How does a small protein grip a surface where oily and charged side chains sit side by side? Our target, a VOC domain-containing protein from Pseudomonadota, offers aromatic rings and an exposed strand edge among acids and arginines. A partner has to cover the greasy parts without stranding the polar ones.

Here is the target: MSAPARAFAPTRLQNVYLVAEQPAALHAFYSEALGLSLKFADGERWYQYGVGGGNVSLACREEAAPATSGAVMVFEVADFDGAAERIAAAGGQVLGLRDMGPHGAVLSLRDPEGHVVQLFRRSPPADAKARS

And here is our starting binder, 80 residues long: GRYDELVRYYDGLLELYPKVKAILIEEKGGVFLLHVTLRPGASPKDRPPMPALVEMMELFERLSPEERQRFIREMRERNQ

Predicted starting complex, target first:
């Protein structure tokens, strides 16, 4: 018997990003040496590449989740109901919630081995509410 | 449709982050450069958070090339 669906179950991999201490230099490595195609950038704060339909990015320290030195997986979820309790019970740690109002929210967590992960809840489209 | 959804999202960002003067997109060689301009006296924390800007760019990417250019022009014209 499978576990019941949970509001915080990931529905897509929204992004995977690295924290870059020297963002422009690291961008040159991934674009010039490895050949990743840049989709968009916001100065040296964020570089986002498209790879096979997925998103891989570089974030400056200020834009990154706290306390990470590696890659951050960003999973899209429907909501955070029950997430904090489930994460804590499983040996993880919620690091914080950044609420962006109608533009969604991001919950940062650490897994039992210390990897930082983010869950992203987007706002529903206006059309979706009209159909409910 | 998709264009109107992006415009509503964009307008919502400017409403919620009133110290942002403009959010513009420049296309250069098939790459999109996002330019977030802040009003005088603003600090970096007055910028929209990167997850919100990433979502805006996902909505933008769903547009046809013609609609992308239309959006770029219209947002530039609104900033005059």
């Amino acid at each position: 018997m499978s576990a019941p669906a949970r509001a915080f179950a990931p529905t897509r991999l929204q992004n995977v990003y690295l924290v870059a201490e020297q963002p422009a230099a690291l961008h040159a490595f991934y674009s010039e040496a490895l050949g990743l195609s840049l989709k968009f950038a916001d100065g040296e704060r964020w570089y986002q590449y498209g790879v096979g339909g997925g998103n891989v990015s570089l974030a400056c320290r200020e834009e990154a989740a706290p306390a990470t030195s590696g890659a951050v997986m960003v999973f899209e979820v429907a909501d955070f109901d029950g997430a904090a309790e489930r994460i804590a019970a499983a040996g993880g740690q919620v690091l914080g919630l950044r609420d962006m109002g109608p533009h969604g929210a991001v919950l940062s967590l650490r897994d039992p081995e210390g990897h930082v992960v983010q869950l992203f809840r987007r706002s529903p489209p206006a059309d979706a509410k009209a159909r409910s | 449709g998709r264009y109107d959804e992006l415009v509503r999202y964009y307008d919502g960002l400017l409403e919620l982050y009133p110290k942002v003067k403009a959010i513009l997109i420049e296309e250069k060689g098939g790459v999109f450069l996002l330019h977030v301009t802040l009003r005088p006296g603003a600090s970096p924390k007055d910028r929209p958070p990167m997850p919100a800007l990433v979502e805006m760019m996902e909505l933008f990417e769903r547009l046809s090339p013609e609609e992308r250019q239309r959006f770029i022009r219209e947002m530039r014209e609104r900033n005059q």

Every structure and every effect on binding comes from a computer prediction, not from an experiment. We compare each mutant with the parent, the best design so far. Residues belong to the binder unless I assign them to the target.

For the P51Q mutant, binding probably deteriorates. Proline, early in the second helix, rests on target M100 and V106. Glutamine hydrogen-bonds to target Q118 but leaves the methionine, apparently a poor trade in this parent.

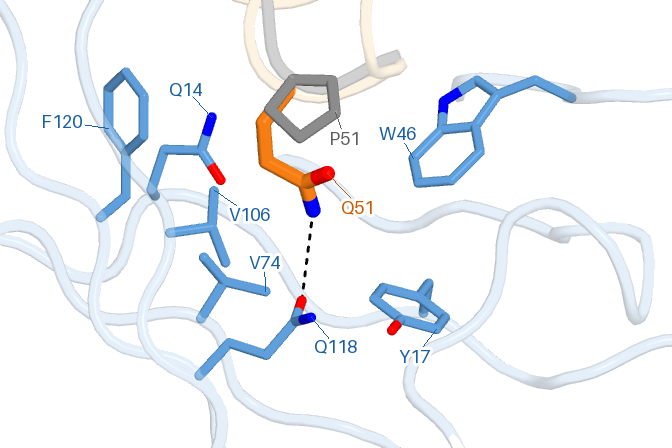
P51Q near target V106 and Q118, with the old side chain gray, the new one orange and target residues blue. Only one of the repeated predictions is pictured each time, with dashes for its possible hydrogen bonds; a bond that most other predictions lack is treated as absent in the text.

Next come L13V, P44M, R47L and L53N, with a large predicted loss of affinity. The model cannot place this binder reliably. In the parent, L13 lies against target H103, and loop residue R47 forms a salt bridge with target D42. Leucine cannot make that bridge, though any of these substitutions could contribute.

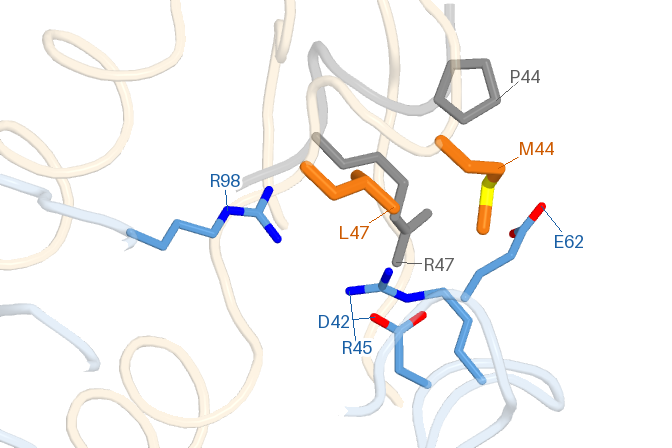
R47L and P44M with target D42, R45 and E62.

With Y9L and L59E, predicted binding worsens. In the first helix, leucine still touches target H103 but loses the backbone hydrogen bond seen with tyrosine. E59 merely grazes target R122, and we cannot separate their effects.

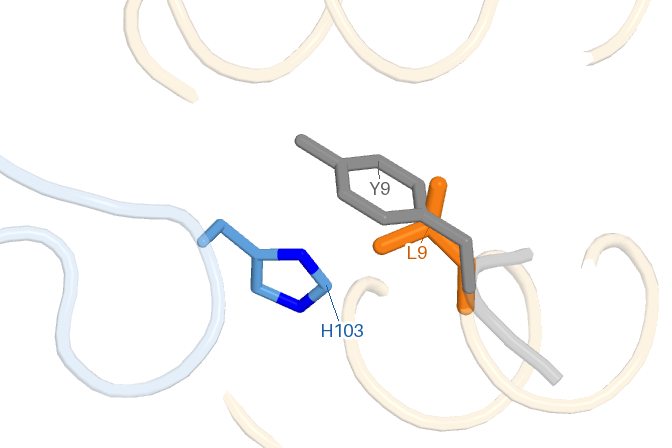
Y9L beside target H103.

Swapped into the parent, L16Q boosts predicted binding. Leucine in the first helix only brushes the target's loop, whereas glutamine settles against target P102 and H103, perhaps because an amide suits this partly polar spot. L34 also gains contact with target F40. This becomes the parent.

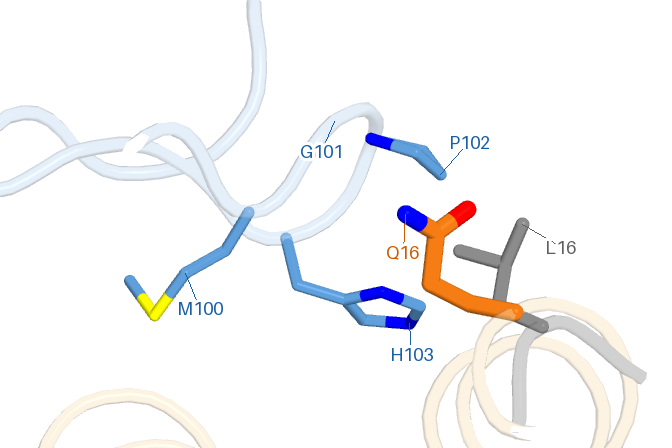
L16Q with target M100, P102 and H103.

The binder with L13N, P51K, E55D and E58D is predicted to fall far below the parent, and has no dependable pose. L13 and P51 give up nonpolar side chains that met the target, while the shorter acids may struggle to reach target R12 and R122.

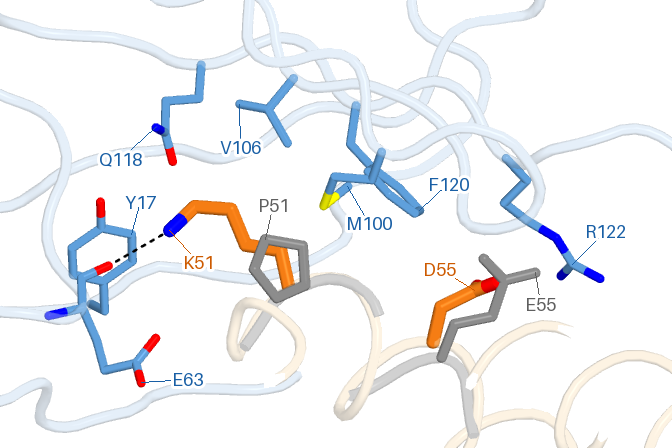
P51K and E55D with target M100, V106, F120 and R122.

When L34N and M50H are introduced, predicted binding is greatly weakened, and the pose is again uncertain. L34, on the second strand, normally covers target F40, and M50, in the second helix, lies against target W46. More polar replacements may serve those rings poorly.

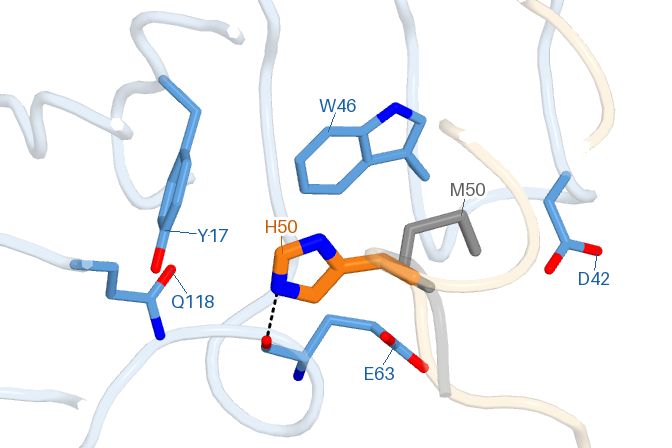
M50H among target D42, W46 and E63.

For Q16W, F32D, L34I and A52W, binding probably deteriorates sharply. Positions 32 and 34 keep their backbone pairing with target K39 and A41, and W52 reaches target F120. But position 16 shifts from target P102 and H103 to G101, and Y9, M50 and E58 each lose a polar contact. The bulky rings may be displacing the binder.

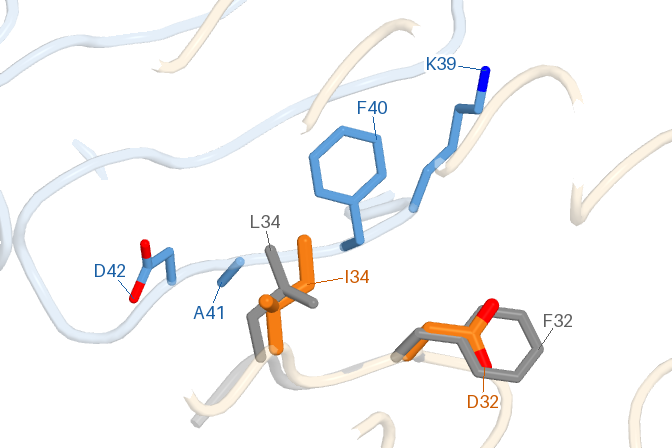
L34I and F32D along target K39 to D42.

Now take Q16A, K28R, E55V and L59R, where predicted affinity hardly changes. Alanine barely reaches target H103, and V55 keeps target F120 but loses the salt bridge to target R122. The new arginines make little or no contact. Either the lost interactions are dispensable or something compensates, and we keep the parent.

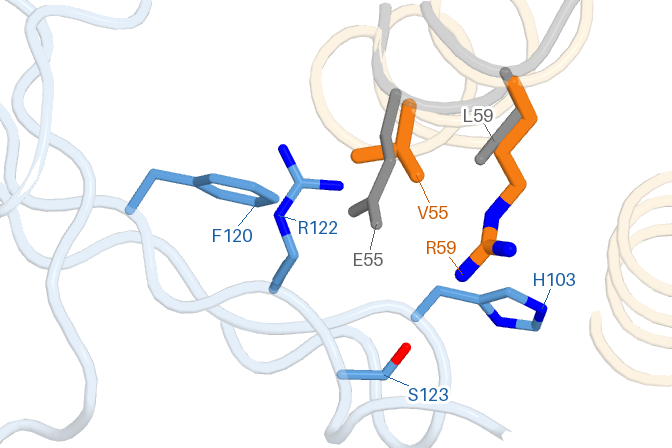
E55V and L59R with target F120, R122 and S123.

With L34A and R47S, predicted binding worsens greatly, and no convincing complex emerges. Both side chains shrink around target D42, removing the leucine's bulk and the arginine's complementary charge together.

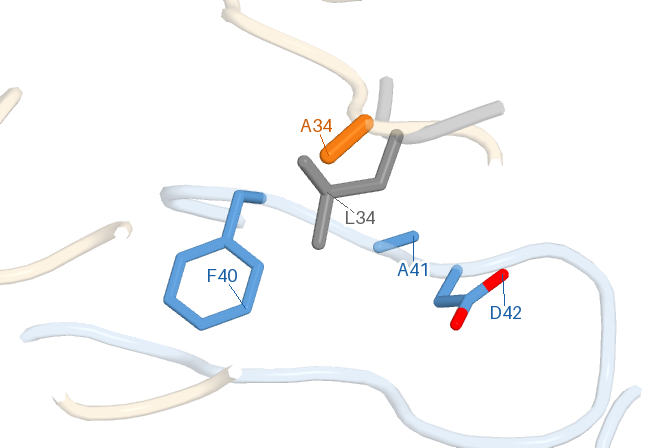
L34A by target F40, A41 and D42, with the mutant laid onto the parent's pose.

Together, F32G, L34V, L53M and R62L severely impair predicted binding. The strand pairing survives, but valine no longer reaches target F40, and P51 leaves target M100. Positions 53 and 62 have no lasting contact. Glycine may also loosen the strand, so backbone pairing alone seems insufficient.

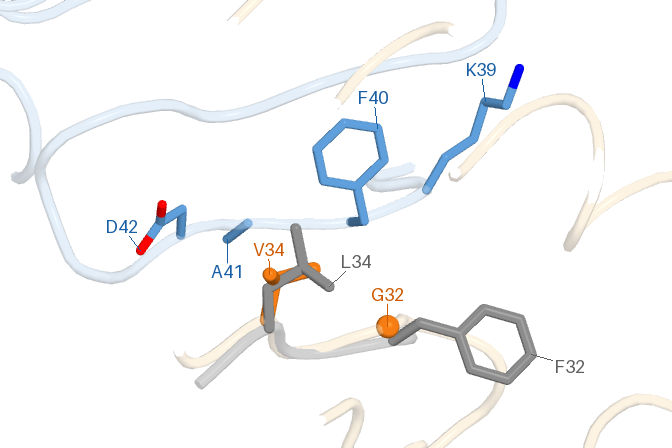
L34V and F32G opposite target K39 to D42.

The binder with Y17H is predicted to underperform the parent badly. Histidine in this loop actually makes closer contact with target M100 than tyrosine does. Yet Y9 lets go of target H103, and L13 loses its backbone hydrogen bond there. I infer that the tyrosine helps position the first helix.

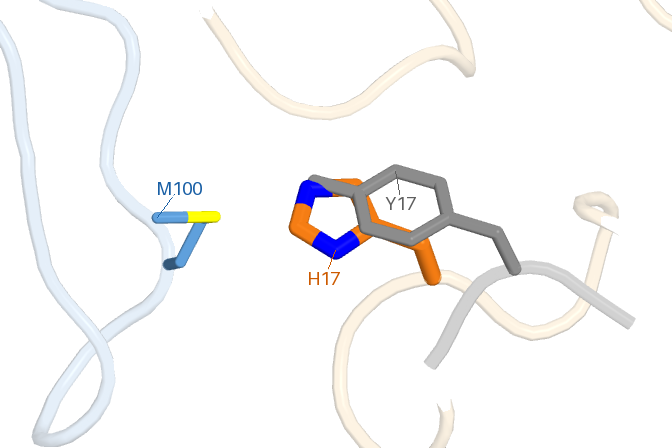
Y17H next to target M100.

When G12A and R47K go in, predicted binding is much weaker, with no trustworthy pose. Lysine keeps the charge but lacks arginine's flat, multipoint group for engaging target D42. Alternatively, alanine's methyl may crowd the first helix's approach to target H103.

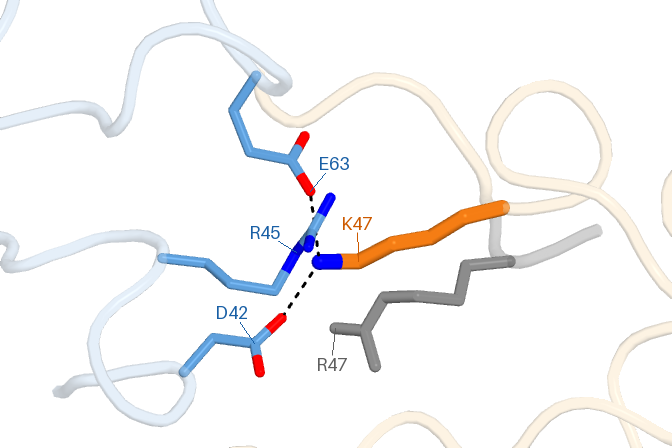
R47K with target D42, R45 and E63.

For P44N and E58R, binding probably improves. Loop residue N44 now leans on target R45. In the second helix, however, R58 replaces salt bridges to target R12 and R122 with nearby like charges, although R62 is no longer close to that same R122. The contacts do not readily explain the gain. Both substitutions enter the parent.

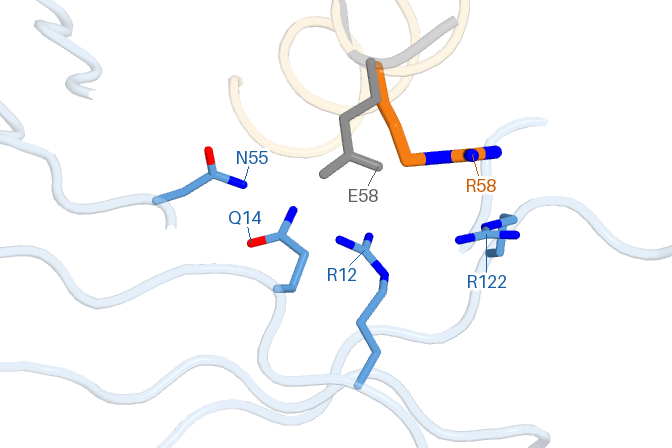
E58R facing target R12 and R122.

We return to P51Q, and the prediction is essentially no change in affinity. Glutamine gives up target F120, hydrogen-bonds to target Q14 and this time keeps both target M100 and V106. Retaining the methionine may explain the milder result. The parent stays.

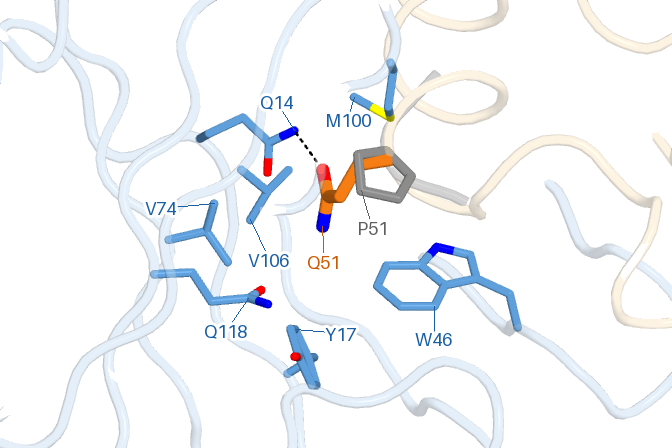
P51Q among target Q14, M100 and V106.

With E55R and R58E, predicted binding holds. Position 55 loses its salt bridge and now faces target R12 and R122 with like charge, while E58 regains a bridge to target R12. The effects may cancel, and we do not adopt the swap.

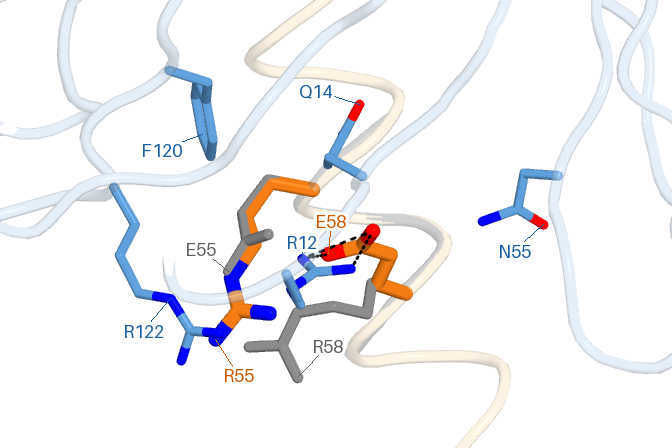
E55R and R58E with target R12 and R122.

Placed in the parent, Q16L impairs predicted binding. Glutamine here hydrogen-bonds to target H103 and to the backbone of target M100. Leucine can do neither and retains only target P102, which fits the earlier gain from the opposite substitution.

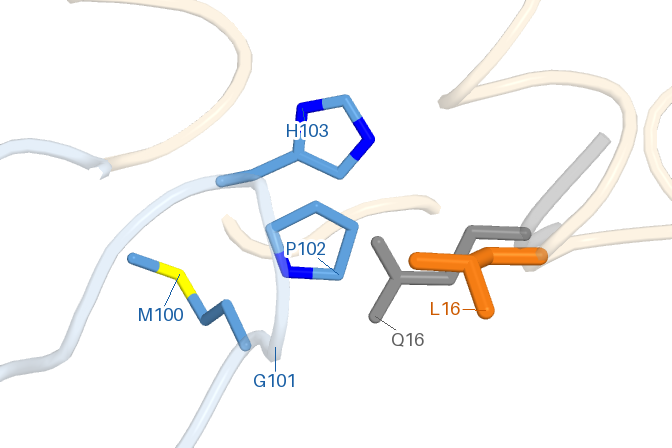
Q16L against target M100 to H103.

The binder with Y9E, Q16L, M50E and P51Q is predicted to outbind the parent. E9 hydrogen-bonds to target H103, as does the backbone of G12. E50 stays against target W46 and adds a salt bridge to target R45, despite the nearby target acids D42 and E63. Q51 hydrogen-bonds to target R98 and Q118 while still covering target M100 and V106. These gains may outweigh L16's feeble contact, but none is tested in isolation. We carry the whole set forward.

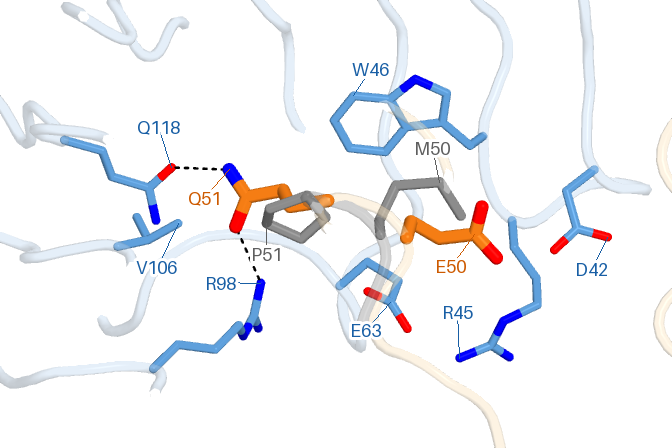
M50E and P51Q with target R45, W46, R98 and Q118.

When L16V, R47W, E50Y and Q51E are introduced, predicted binding is drastically weakened, and the model finds no reliable placement. The aromatic replacements cannot form the salt bridges to target D42 and R45, and E51 puts a charge against the nonpolar target M100 and V106.

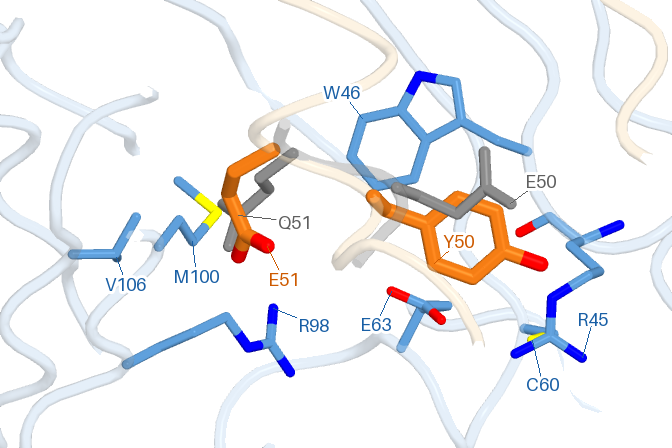
E50Y and Q51E near target R45, W46, M100 and V106, with the mutant laid onto the parent's pose.

For N44G and R58E, binding probably deteriorates. E58 restores salt bridges to target R12 and R122, but R62 again sits near the latter, and L34 loses side-chain contact with target A41. Glycine may also slacken the loop. Attractive charge pairs do not guarantee a better prediction, and the parent stands.

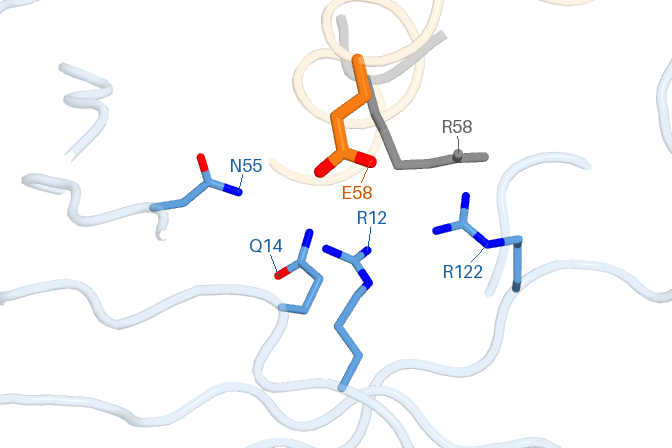
R58E with target R12 and R122.

Our best design is therefore the one that gained Y9E, Q16L, M50E and P51Q. It also carries P44N and E58R, and position 16 is back to its original leucine. Its modelled interface is confident, and its predicted binding is far better than at the start.

Here is its sequence: GRYDELVREYDGLLELYPKVKAILIEEKGGVFLLHVTLRPGASNKDRPPEQALVEMMRLFERLSPEERQRFIREMRERNQ

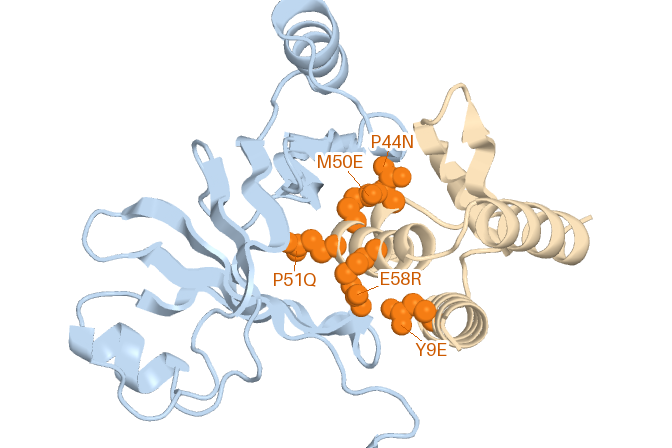
The final complex, with the target pale blue, the binder pale orange and side chains that differ from the start as orange spheres.

So what does this target want? The predictions favor a strand pairing through positions 32 and 34 with target K39 and A41, with leucine at 34, and arginine at 47 facing target D42. Every mutant altering 34 or 47 fares far worse, though always alongside other substitutions.

Around target H103, they favor keeping G12 and L13, with a hydrogen-bonding residue such as glutamate at 9 and tyrosine nearby at 17. Glutamine beats leucine at 16 in direct comparisons, yet the best design does without it.

In the second helix, they favor long side chains that both pack and make polar contacts: glutamate at 50 for target W46 and R45, and glutamine at 51, in the right company, for target M100, V106 and Q118. Nonpolar V54 and M57 cover target F40, and E61 pairs with target K39, though none of these is varied.

Avoid shrinking the side chains on the pairing strand, crowding the interface with new aromatic rings, or replacing Y17 with histidine. And do not choose positions 55 and 58 by charge alone, because the predictions do not consistently reward salt bridges to target R12 and R122.